Interviewer: What surface does this antibody cover on its target, a DUF2922 domain-containing protein from Jeotgalicoccus?

The target sequence is: MEEKLVMVFITNQEKRYTLTINNPKEGLTAAEVEAEAARLIAENVLRPSQGIPVSLYSAKIVNTSTEVLK

The starting Fv, heavy and light, is: VH: EVQLVESGGGVVQPGRSLRLSCAASGFTFSDHFMHWVRQAPGKGPEWVAVIYTDPTNTHSADSVKGRFTISRDNSFNTLYLQMNSLGPEDTAVYYCARFQIFERGDDSVATFLFWGQGTLVTVSS VL: QSVLTQPPSVSGAPGQRVTISCTGSSSNIGAGSEVHWYQQLPGRAPKLLIFDNNERLSGVPDRFSGSKSGTSASLAITGLQTEDEAYYYCQSYDKSLNTFVFGGGTKVTVL

Predicted starting complex, target first:
């Protein structure tokens, strides 16, 4: 089973930007995600076409499983 | 109903300071980015500054950087602009403004929908 | 000097069509940044008319329309009416300056 952390930021243009992190730490808490988002914002290195991320809008863990039938 | 009401404008001498306030109502103030936009007489608007939902995170236009400080008090739903070292080029009507986010298929676009009435700052000797 | 360039004035008789140009650059409109349009009556704050290049805000008459091509945008007013006499501003985002940018404004005069 593969897990992804999906974070949606609001940019300085007030647009949404989605950052996906593969195989995040097990047992990740909301507080830890908020701290990681704050670190990414403070590092100020992300430059998506939507603008510069400046706040975290939402975050979720997405679980995906693949069943091989052949 | 979203309402934004600016105050604190007036006539000041060059080199002096002035503090503007914007009282907000009709929305959850702490959930929104807030902007100051100014308009000199006979000119188009000029974006001045933004404060994000984290009040320590702000951005200002180069023309005011180091002189103007944007701040907010989420307990009193109030936005501020501290203006120091004022010069004649700062003479303008100052608007408090908020974006509206519009949905656009899989993404969004946002722009200034909500403006206050403005407060006039005149820098004159 | 505004980052976005507009003609200082345009005029038309009632019922005519007028257009207002908004010329940007490769760092704003030409970089794909959206264009928004505002109407401003004397003594009033700007009022949003058109957002996202061509979307009318609810309550804006359909005689107002917007378009964008290349590094430029245009606002058209068809069936010009006396209450359309106002200043009109375009606005976008500049990716090099990392700031919101406005045009200098166009006065529409109804003859």
């Amino acid at each position: 089973m593969e897990e992804k952390l999906v974070m949606v930021f609001i940019t300085n243009q007030e647009k949404r930007y989605t950052l996906t992190i593969n195989n995040p730490k097990e047992g990740l808490t909301a507080a830890e995600v908020e701290a990681e988002a704050a670190r990414l914002i403070a590092e100020n290195v992300l430059r998506p076409s939507q603008g510069i991320p400046v706040s975290l809008y939402s975050a979720k863990i997405v679980n995906t499983s693949t069943e091989v039938l052949k | 109903e979203v309402q934004l009401v600016e105050s604190g404008g007036g006539v000041v001498q060059p080199g002096r300071s002035l503090r503007l306030s914007c009282a907000a109502s009709g929305f959850t103030f702490s959930d929104h980015f807030m902007h100051w936009v100014r308009q000199a007489p006979g000119k188009g608007p000029e974006w001045v500054a933004v404060i994000y939902t984290d009040p320590t995170n702000t951005h200002s236009a180069d023309s005011v950087k180091g002189r103007f400080t944007i701040s907010r008090d989420n307990s009193f739903n109030t936005l501020y602009l501290q203006m120091n070292s004022l010069g004649p080029e700062d003479t303008a009507v100052y608007y408090c403004a908020r974006f509206q986010i519009f949905e656009r298929g899989d993404d969004s676009v946002a722009t200034f929908l909500f403006w206050g009435q403005g407060t006039l700052v005149t820098v004159s000797s | 000097q505004s980052v976005l360039t507009q003609p200082p004035s345009v005029s038309g008789a009632p019922g005519q069509r007028v257009t207002i140009s908004c010329t940007g650059s490769s760092s704003n409109i030409g970089a794909g940044s959206e264009v928004h349009w505002y109407q401003q009556l004397p003594g009033r704050a700007p009022k949003l008319l058109i957002f996202d290049n061509n979307e009318r805000l609810s309550g804006v008459p359909d005689r107002f329309s917007g378009s964008k091509s290349g590094t430029s945008a245009s606002l058209a007013i068809t069936g010009l009416q006396t209450e359309d006499e106002a200043y009109y501003y375009c606005q976008s985002y500049d990716k090099s300056l990392n700031t919101f940018v406005f045009g200098g404004g166009t006065k529409v005069t109804v003859l």

Designer: It covers the stretch from target I10 to R16, where two strands are joined by a loop at N12 and Q13, along with nearby V54 and S55. Target E14, K15 and R16 form a charged run, while I10 and V54 offer hydrophobic surface. Numbering is sequential along each chain, with no antibody scheme. All structures and outcomes here are computed, so each verdict reflects how a predicted interface scores and involves no laboratory measurement.

Interviewer: Call the best design so far the parent. How does the first trial, heavy D107Y with light E34W, compare with it?

Designer: It scores far below the parent. Light E34, in CDR-L1, forms a salt bridge with target K15, while heavy D107, in CDR-H3, only grazes target R16. The variant cannot be placed reliably, so its contacts are unknown. Replacing the lysine's charged partner with a bulky ring is a plausible cause, but the edits aren't separated.

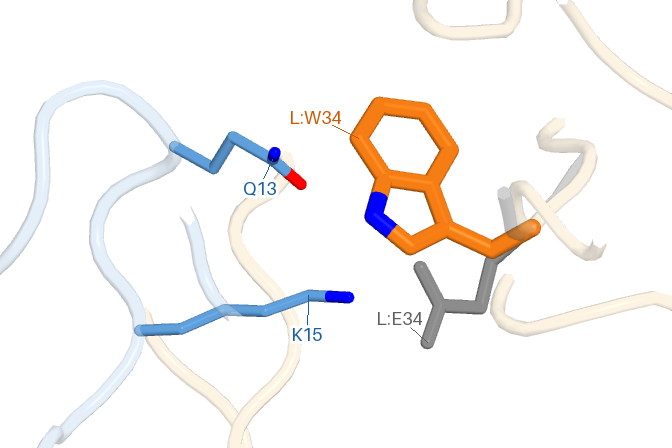
Light E34W, laid onto the parent's pose near target Q13 and K15, with the old side chain gray, the new one orange and target residues blue. Only one of the repeated predictions is pictured each time, with dashes for its possible hydrogen bonds; the discussion ignores those that don't recur across predictions.

Interviewer: What about heavy F99P with light F100M?

Designer: That pair scores below the parent. At heavy 99, in CDR-H3, proline still rests against target E14 as phenylalanine does. In CDR-L3, light F100 lies against target Q13, and methionine keeps no lasting contact. The cost could come from that loss or from proline constraining the backbone.

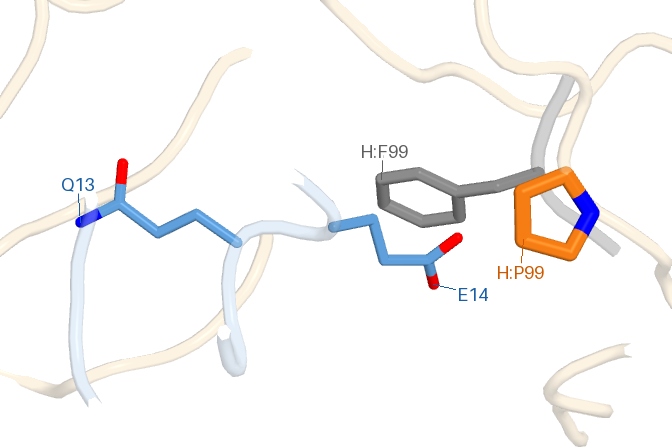
Heavy F99P beside target Q13 and E14.

Interviewer: And heavy F99M alone?

Designer: It scores above the parent and takes its place. Both side chains pack against target E14, so the contacts don't explain the gain. Perhaps a flexible methionine fits this space more easily than a rigid ring.

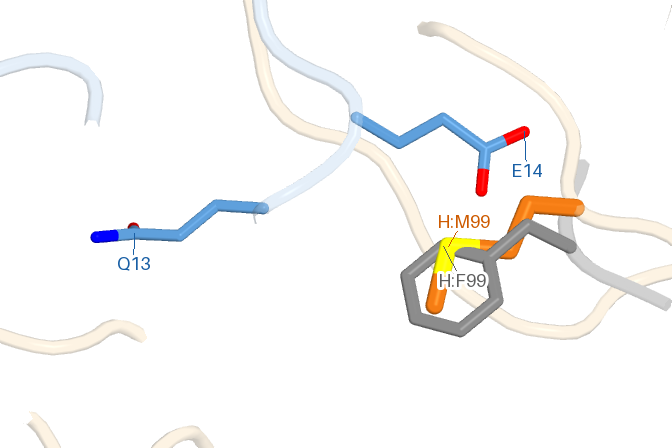
Heavy F99M beside target Q13 and E14.

Interviewer: How do light E34K and light F100S fare together?

Designer: They score far below the parent. Neither new residue holds a contact, so the salt bridge to target K15 and the packing on target Q13 both go. A hydrogen bond from heavy S108 to the backbone of target R16 also disappears, as does the close approach of heavy R104 to target K15. Lysine would be expected to repel that lysine, and serine is probably too small to replace a ring.

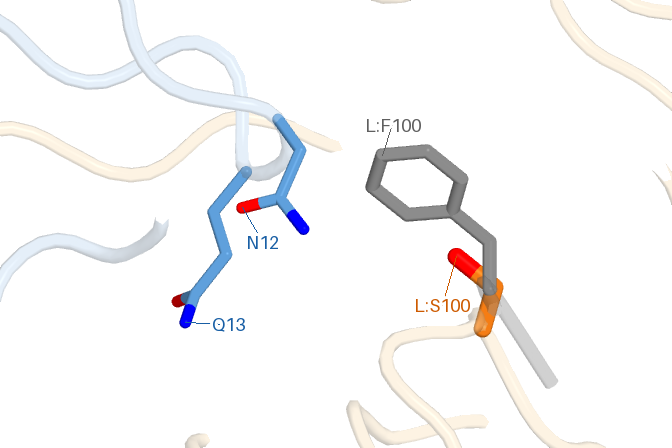
Light F100S near target N12 and Q13.

Interviewer: What happens with heavy F33S and light N98D?

Designer: The variant scores far below the parent. Heavy F33, in CDR-H1, spans target I10, E14, V54 and S55, whereas serine merely brushes E14. Light 98, in CDR-L3, skims target N12 before and after. I suspect the missing ring, though the added negative charge may contribute.

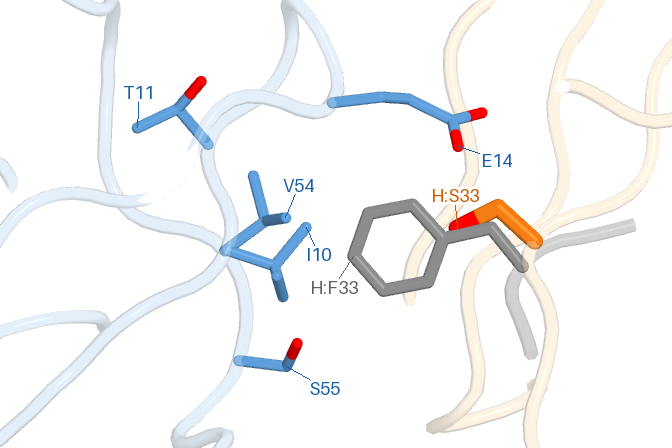
Heavy F33S with target I10, T11, E14, V54 and S55.

Interviewer: And heavy F33Y with light Y93M?

Designer: This also scores far below the parent. The new tyrosine packs against target I10, E14 and V54, and hydrogen-bonds to S55 and the I10 backbone. In CDR-L3, light M93 stays against target Q13 but lacks the old hydrogen bond to target N12, which light N98 now engages. The contacts give no clear cause. A hydroxyl may be awkward to bury at heavy 33, or light 93 may need its ring; either way, new hydrogen bonds don't guarantee a gain.

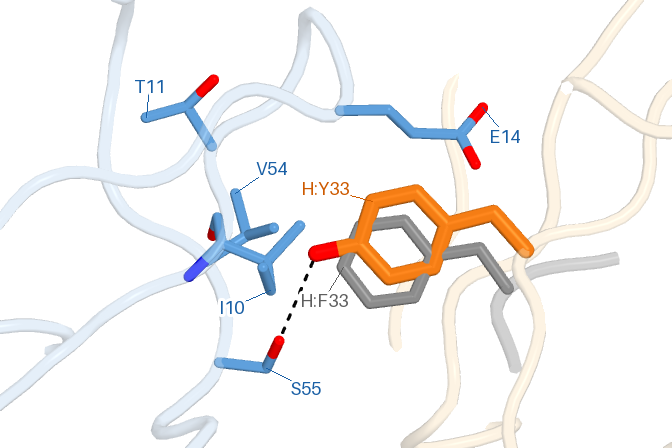
Heavy F33Y with target I10, T11, E14, V54 and S55.

Interviewer: Where does heavy I101M with light N98Q land?

Designer: It scores above the parent, and both edits carry forward. Heavy I101, in CDR-H3, hardly reaches target I10, E14 and R16, while methionine settles against R16. Light 98 trades a faint contact with target N12 for one with I52. The longer, unbranched methionine may suit the arginine's hydrocarbon stem, but neither edit can be credited alone.

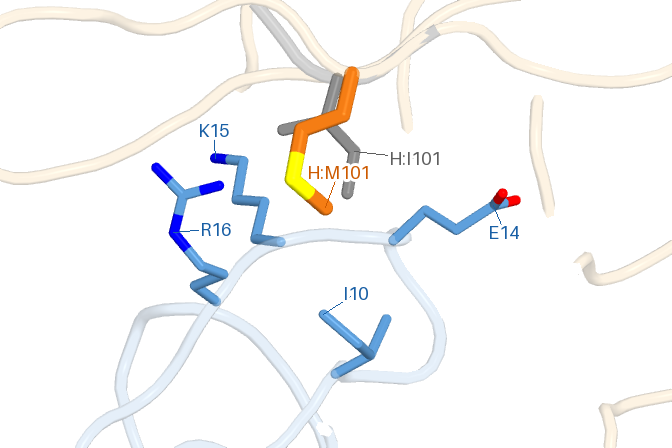
Heavy I101M with target I10, E14, K15 and R16.

Interviewer: What comes of heavy A110S with light Y93F?

Designer: The pair scores above the parent and gives us a new one. At heavy 110, in CDR-H3, serine keeps alanine's packing on target E14 and adds a hydrogen bond to its backbone. Light F93 remains against target Q13 but gives up the bond to target N12, which light Q98 picks up. In CDR-H2, heavy T53 gains a hydrogen bond to target S55, and heavy N57 regains one to the target V54 backbone. Adding one hydroxyl and removing another may let the whole interface seat better, though their shares are unknown.

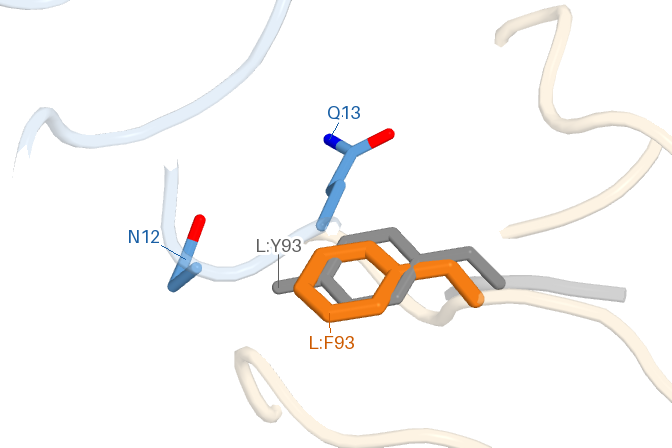
Light Y93F near target N12 and Q13.

Interviewer: How about heavy S110T with light F100L?

Designer: That scores below the parent. Threonine preserves both the packing and the backbone bond at target E14, but leucine loses the ring's contact with target Q13. Methionine, serine and leucine at light 100 all lose it, which suggests the ring matters, although each comes with a second edit.

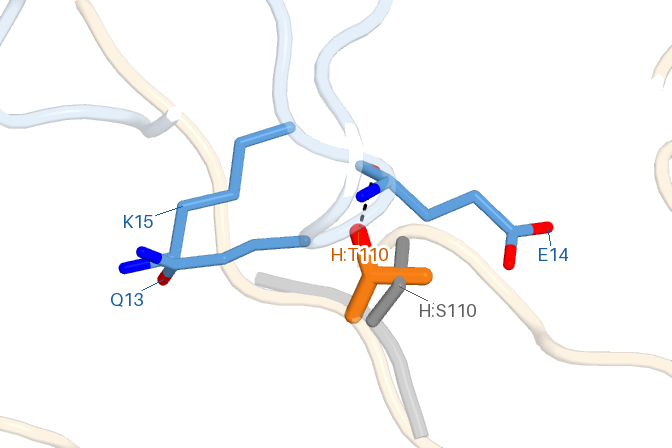
Heavy S110T with target Q13, E14 and K15.

Interviewer: What does light Q98R do?

Designer: It scores about level with the parent, which stays. Arginine lies against target I52, as glutamine now does, but drops the hydrogen bond to target N12. Light F93 gains packing on that asparagine, possibly making up the difference.

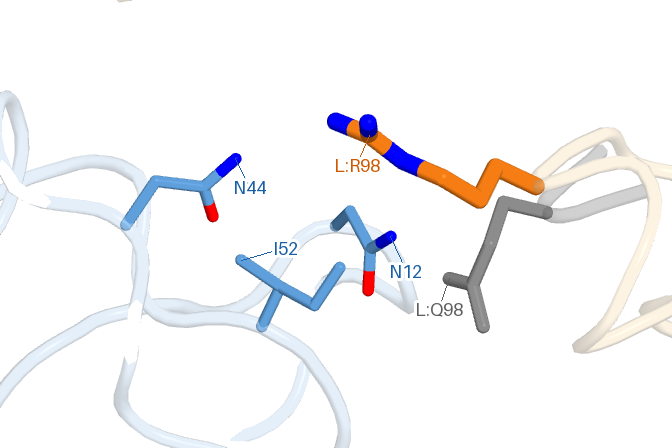
Light Q98R with target N12, N44 and I52.

Interviewer: And heavy D107E?

Designer: The score is essentially unchanged, so the edit isn't kept. Aspartate's glancing contact with target R16 gives way to no stable contact. Heavy R104 also no longer sits close to target K15, yet separating those positive charges brings no evident benefit.

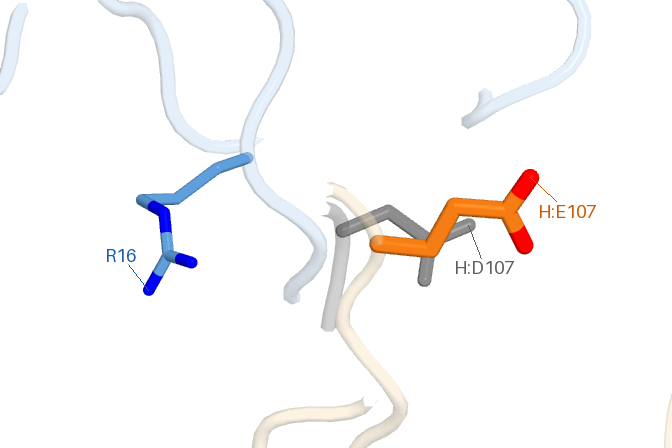
Heavy D107E near target R16.

Interviewer: How does the trial of heavy F33D with heavy S110N turn out?

Designer: It scores far below the parent. Aspartate loses the ring's contacts with target I10, V54 and S55, and puts a negative charge against target E14. Asparagine retains serine's contacts with that glutamate. Elsewhere, heavy T53 loses target S55, heavy M101 loses target K15 and light Q98 loses target I52. New packing, by heavy H35 and light F100 on target E14 and light F93 on target N12, doesn't rescue it. Lost hydrophobic cover and repulsion at heavy 33 are the likeliest reasons, though that edit isn't isolated.

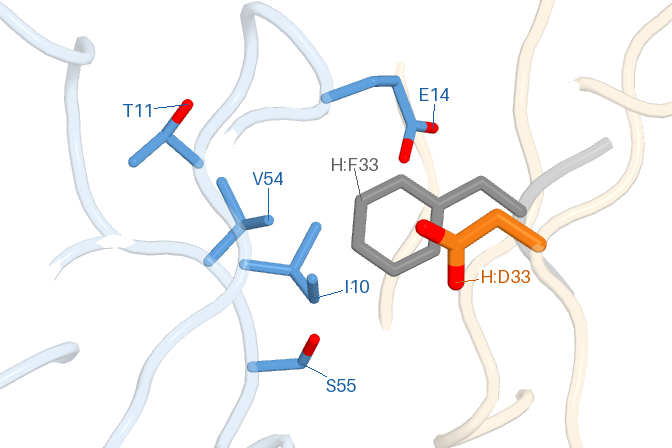
Heavy F33D with target I10, T11, E14, V54 and S55.

Interviewer: What about heavy E103D, in CDR-H3?

Designer: It scores on a par with the parent and isn't adopted. The shorter acid still forms the salt bridge with target R16, so this pairing seems to tolerate either length.

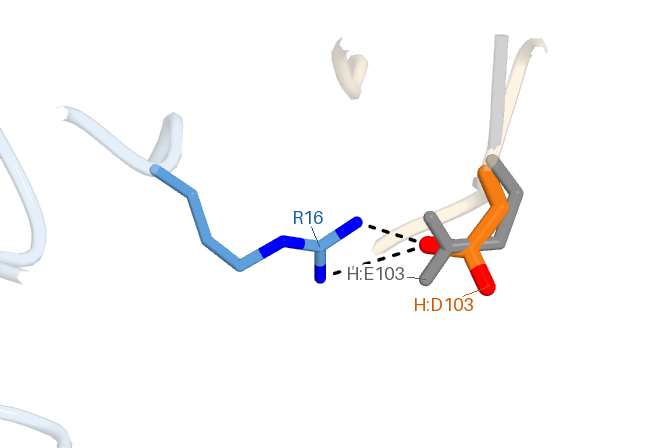
Heavy E103D near target R16.

Interviewer: And heavy N57R?

Designer: Again the score is about the same, and the parent stands. Arginine hydrogen-bonds to the backbone of target V54 just as asparagine does, and its extra length and charge appear to add nothing.

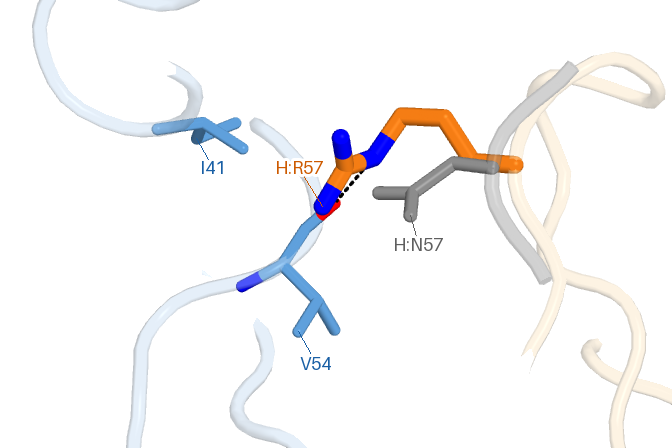
Heavy N57R with target I41 and V54.

Interviewer: What does heavy N57Q give?

Designer: It roughly ties with the parent, so asparagine remains. Glutamine loses the bond to target V54 and finds no consistent replacement. That suggests the bond contributes little to predicted binding.

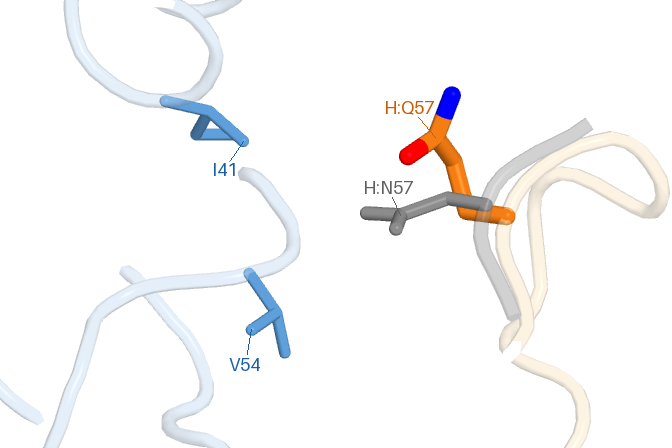
Heavy N57Q with target I41 and V54.

Interviewer: Suppose heavy N57R comes with heavy S108T?

Designer: Together they score about even with the parent, and neither is kept. Arginine again holds the backbone of target V54. In CDR-H3, threonine keeps serine's hydrogen bond to the target R16 backbone and adds packing on that residue, without apparent reward.

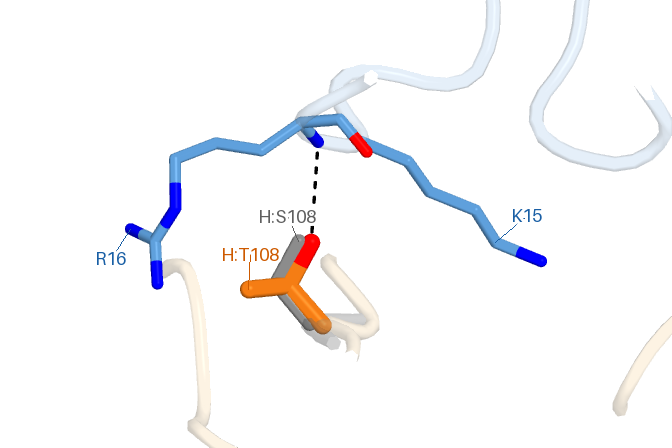
Heavy S108T near target K15 and R16.

Interviewer: And heavy D107Q?

Designer: It scores much like the parent and is set aside. As with glutamate, the faint contact with target R16 goes, and heavy R104 is no longer near target K15. A negative charge seems unnecessary at heavy 107.

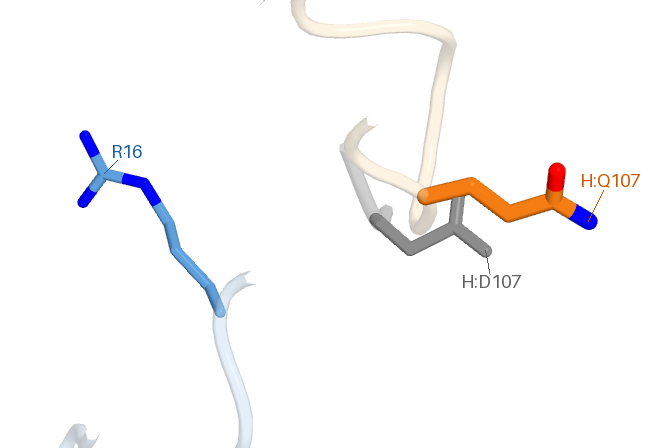
Heavy D107Q near target R16.

Interviewer: Which design is best overall?

Designer: The one carrying heavy F99M, I101M and A110S with light Y93F and N98Q. It scores far above the starting design, and its interface is predicted with confidence.

Its sequence is: VH: EVQLVESGGGVVQPGRSLRLSCAASGFTFSDHFMHWVRQAPGKGPEWVAVIYTDPTNTHSADSVKGRFTISRDNSFNTLYLQMNSLGPEDTAVYYCARMQMFERGDDSVSTFLFWGQGTLVTVSS VL: QSVLTQPPSVSGAPGQRVTISCTGSSSNIGAGSEVHWYQQLPGRAPKLLIFDNNERLSGVPDRFSGSKSGTSASLAITGLQTEDEAYYYCQSFDKSLQTFVFGGGTKVTVL

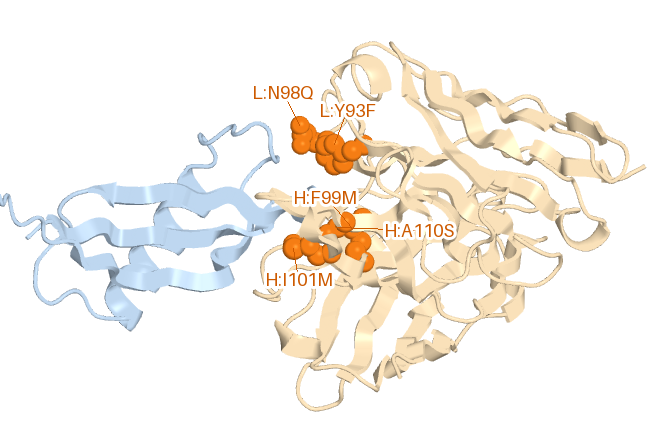
The whole final complex, with the target pale blue, the binder pale orange and side chains that differ from the start as orange spheres.

Interviewer: So what does this target want from a binder?

Designer: The predictions favor phenylalanine at heavy 33, across target I10, E14, V54 and S55, and aromatic rings at light 93 and 100 against target Q13. They favor keeping an acid at light 34 for target K15, and accept either acid at heavy 103 for target R16. Around target E14, they favor methionine at heavy 99 and a serine at heavy 110 that reaches the backbone. The best design also lays heavy M101 along target K15 and R16, and offers light Q98 to target N12 and I52. Of the gains, only heavy F99M is isolated; the others rest on paired edits.

Heavy 57 and 107 accept the polar replacements tried singly, without improving. Judging from the paired trials, the predictions argue against a small, acidic or hydroxyl-bearing residue at heavy 33, a bulky or positive one at light 34, and removing the rings beside target Q13.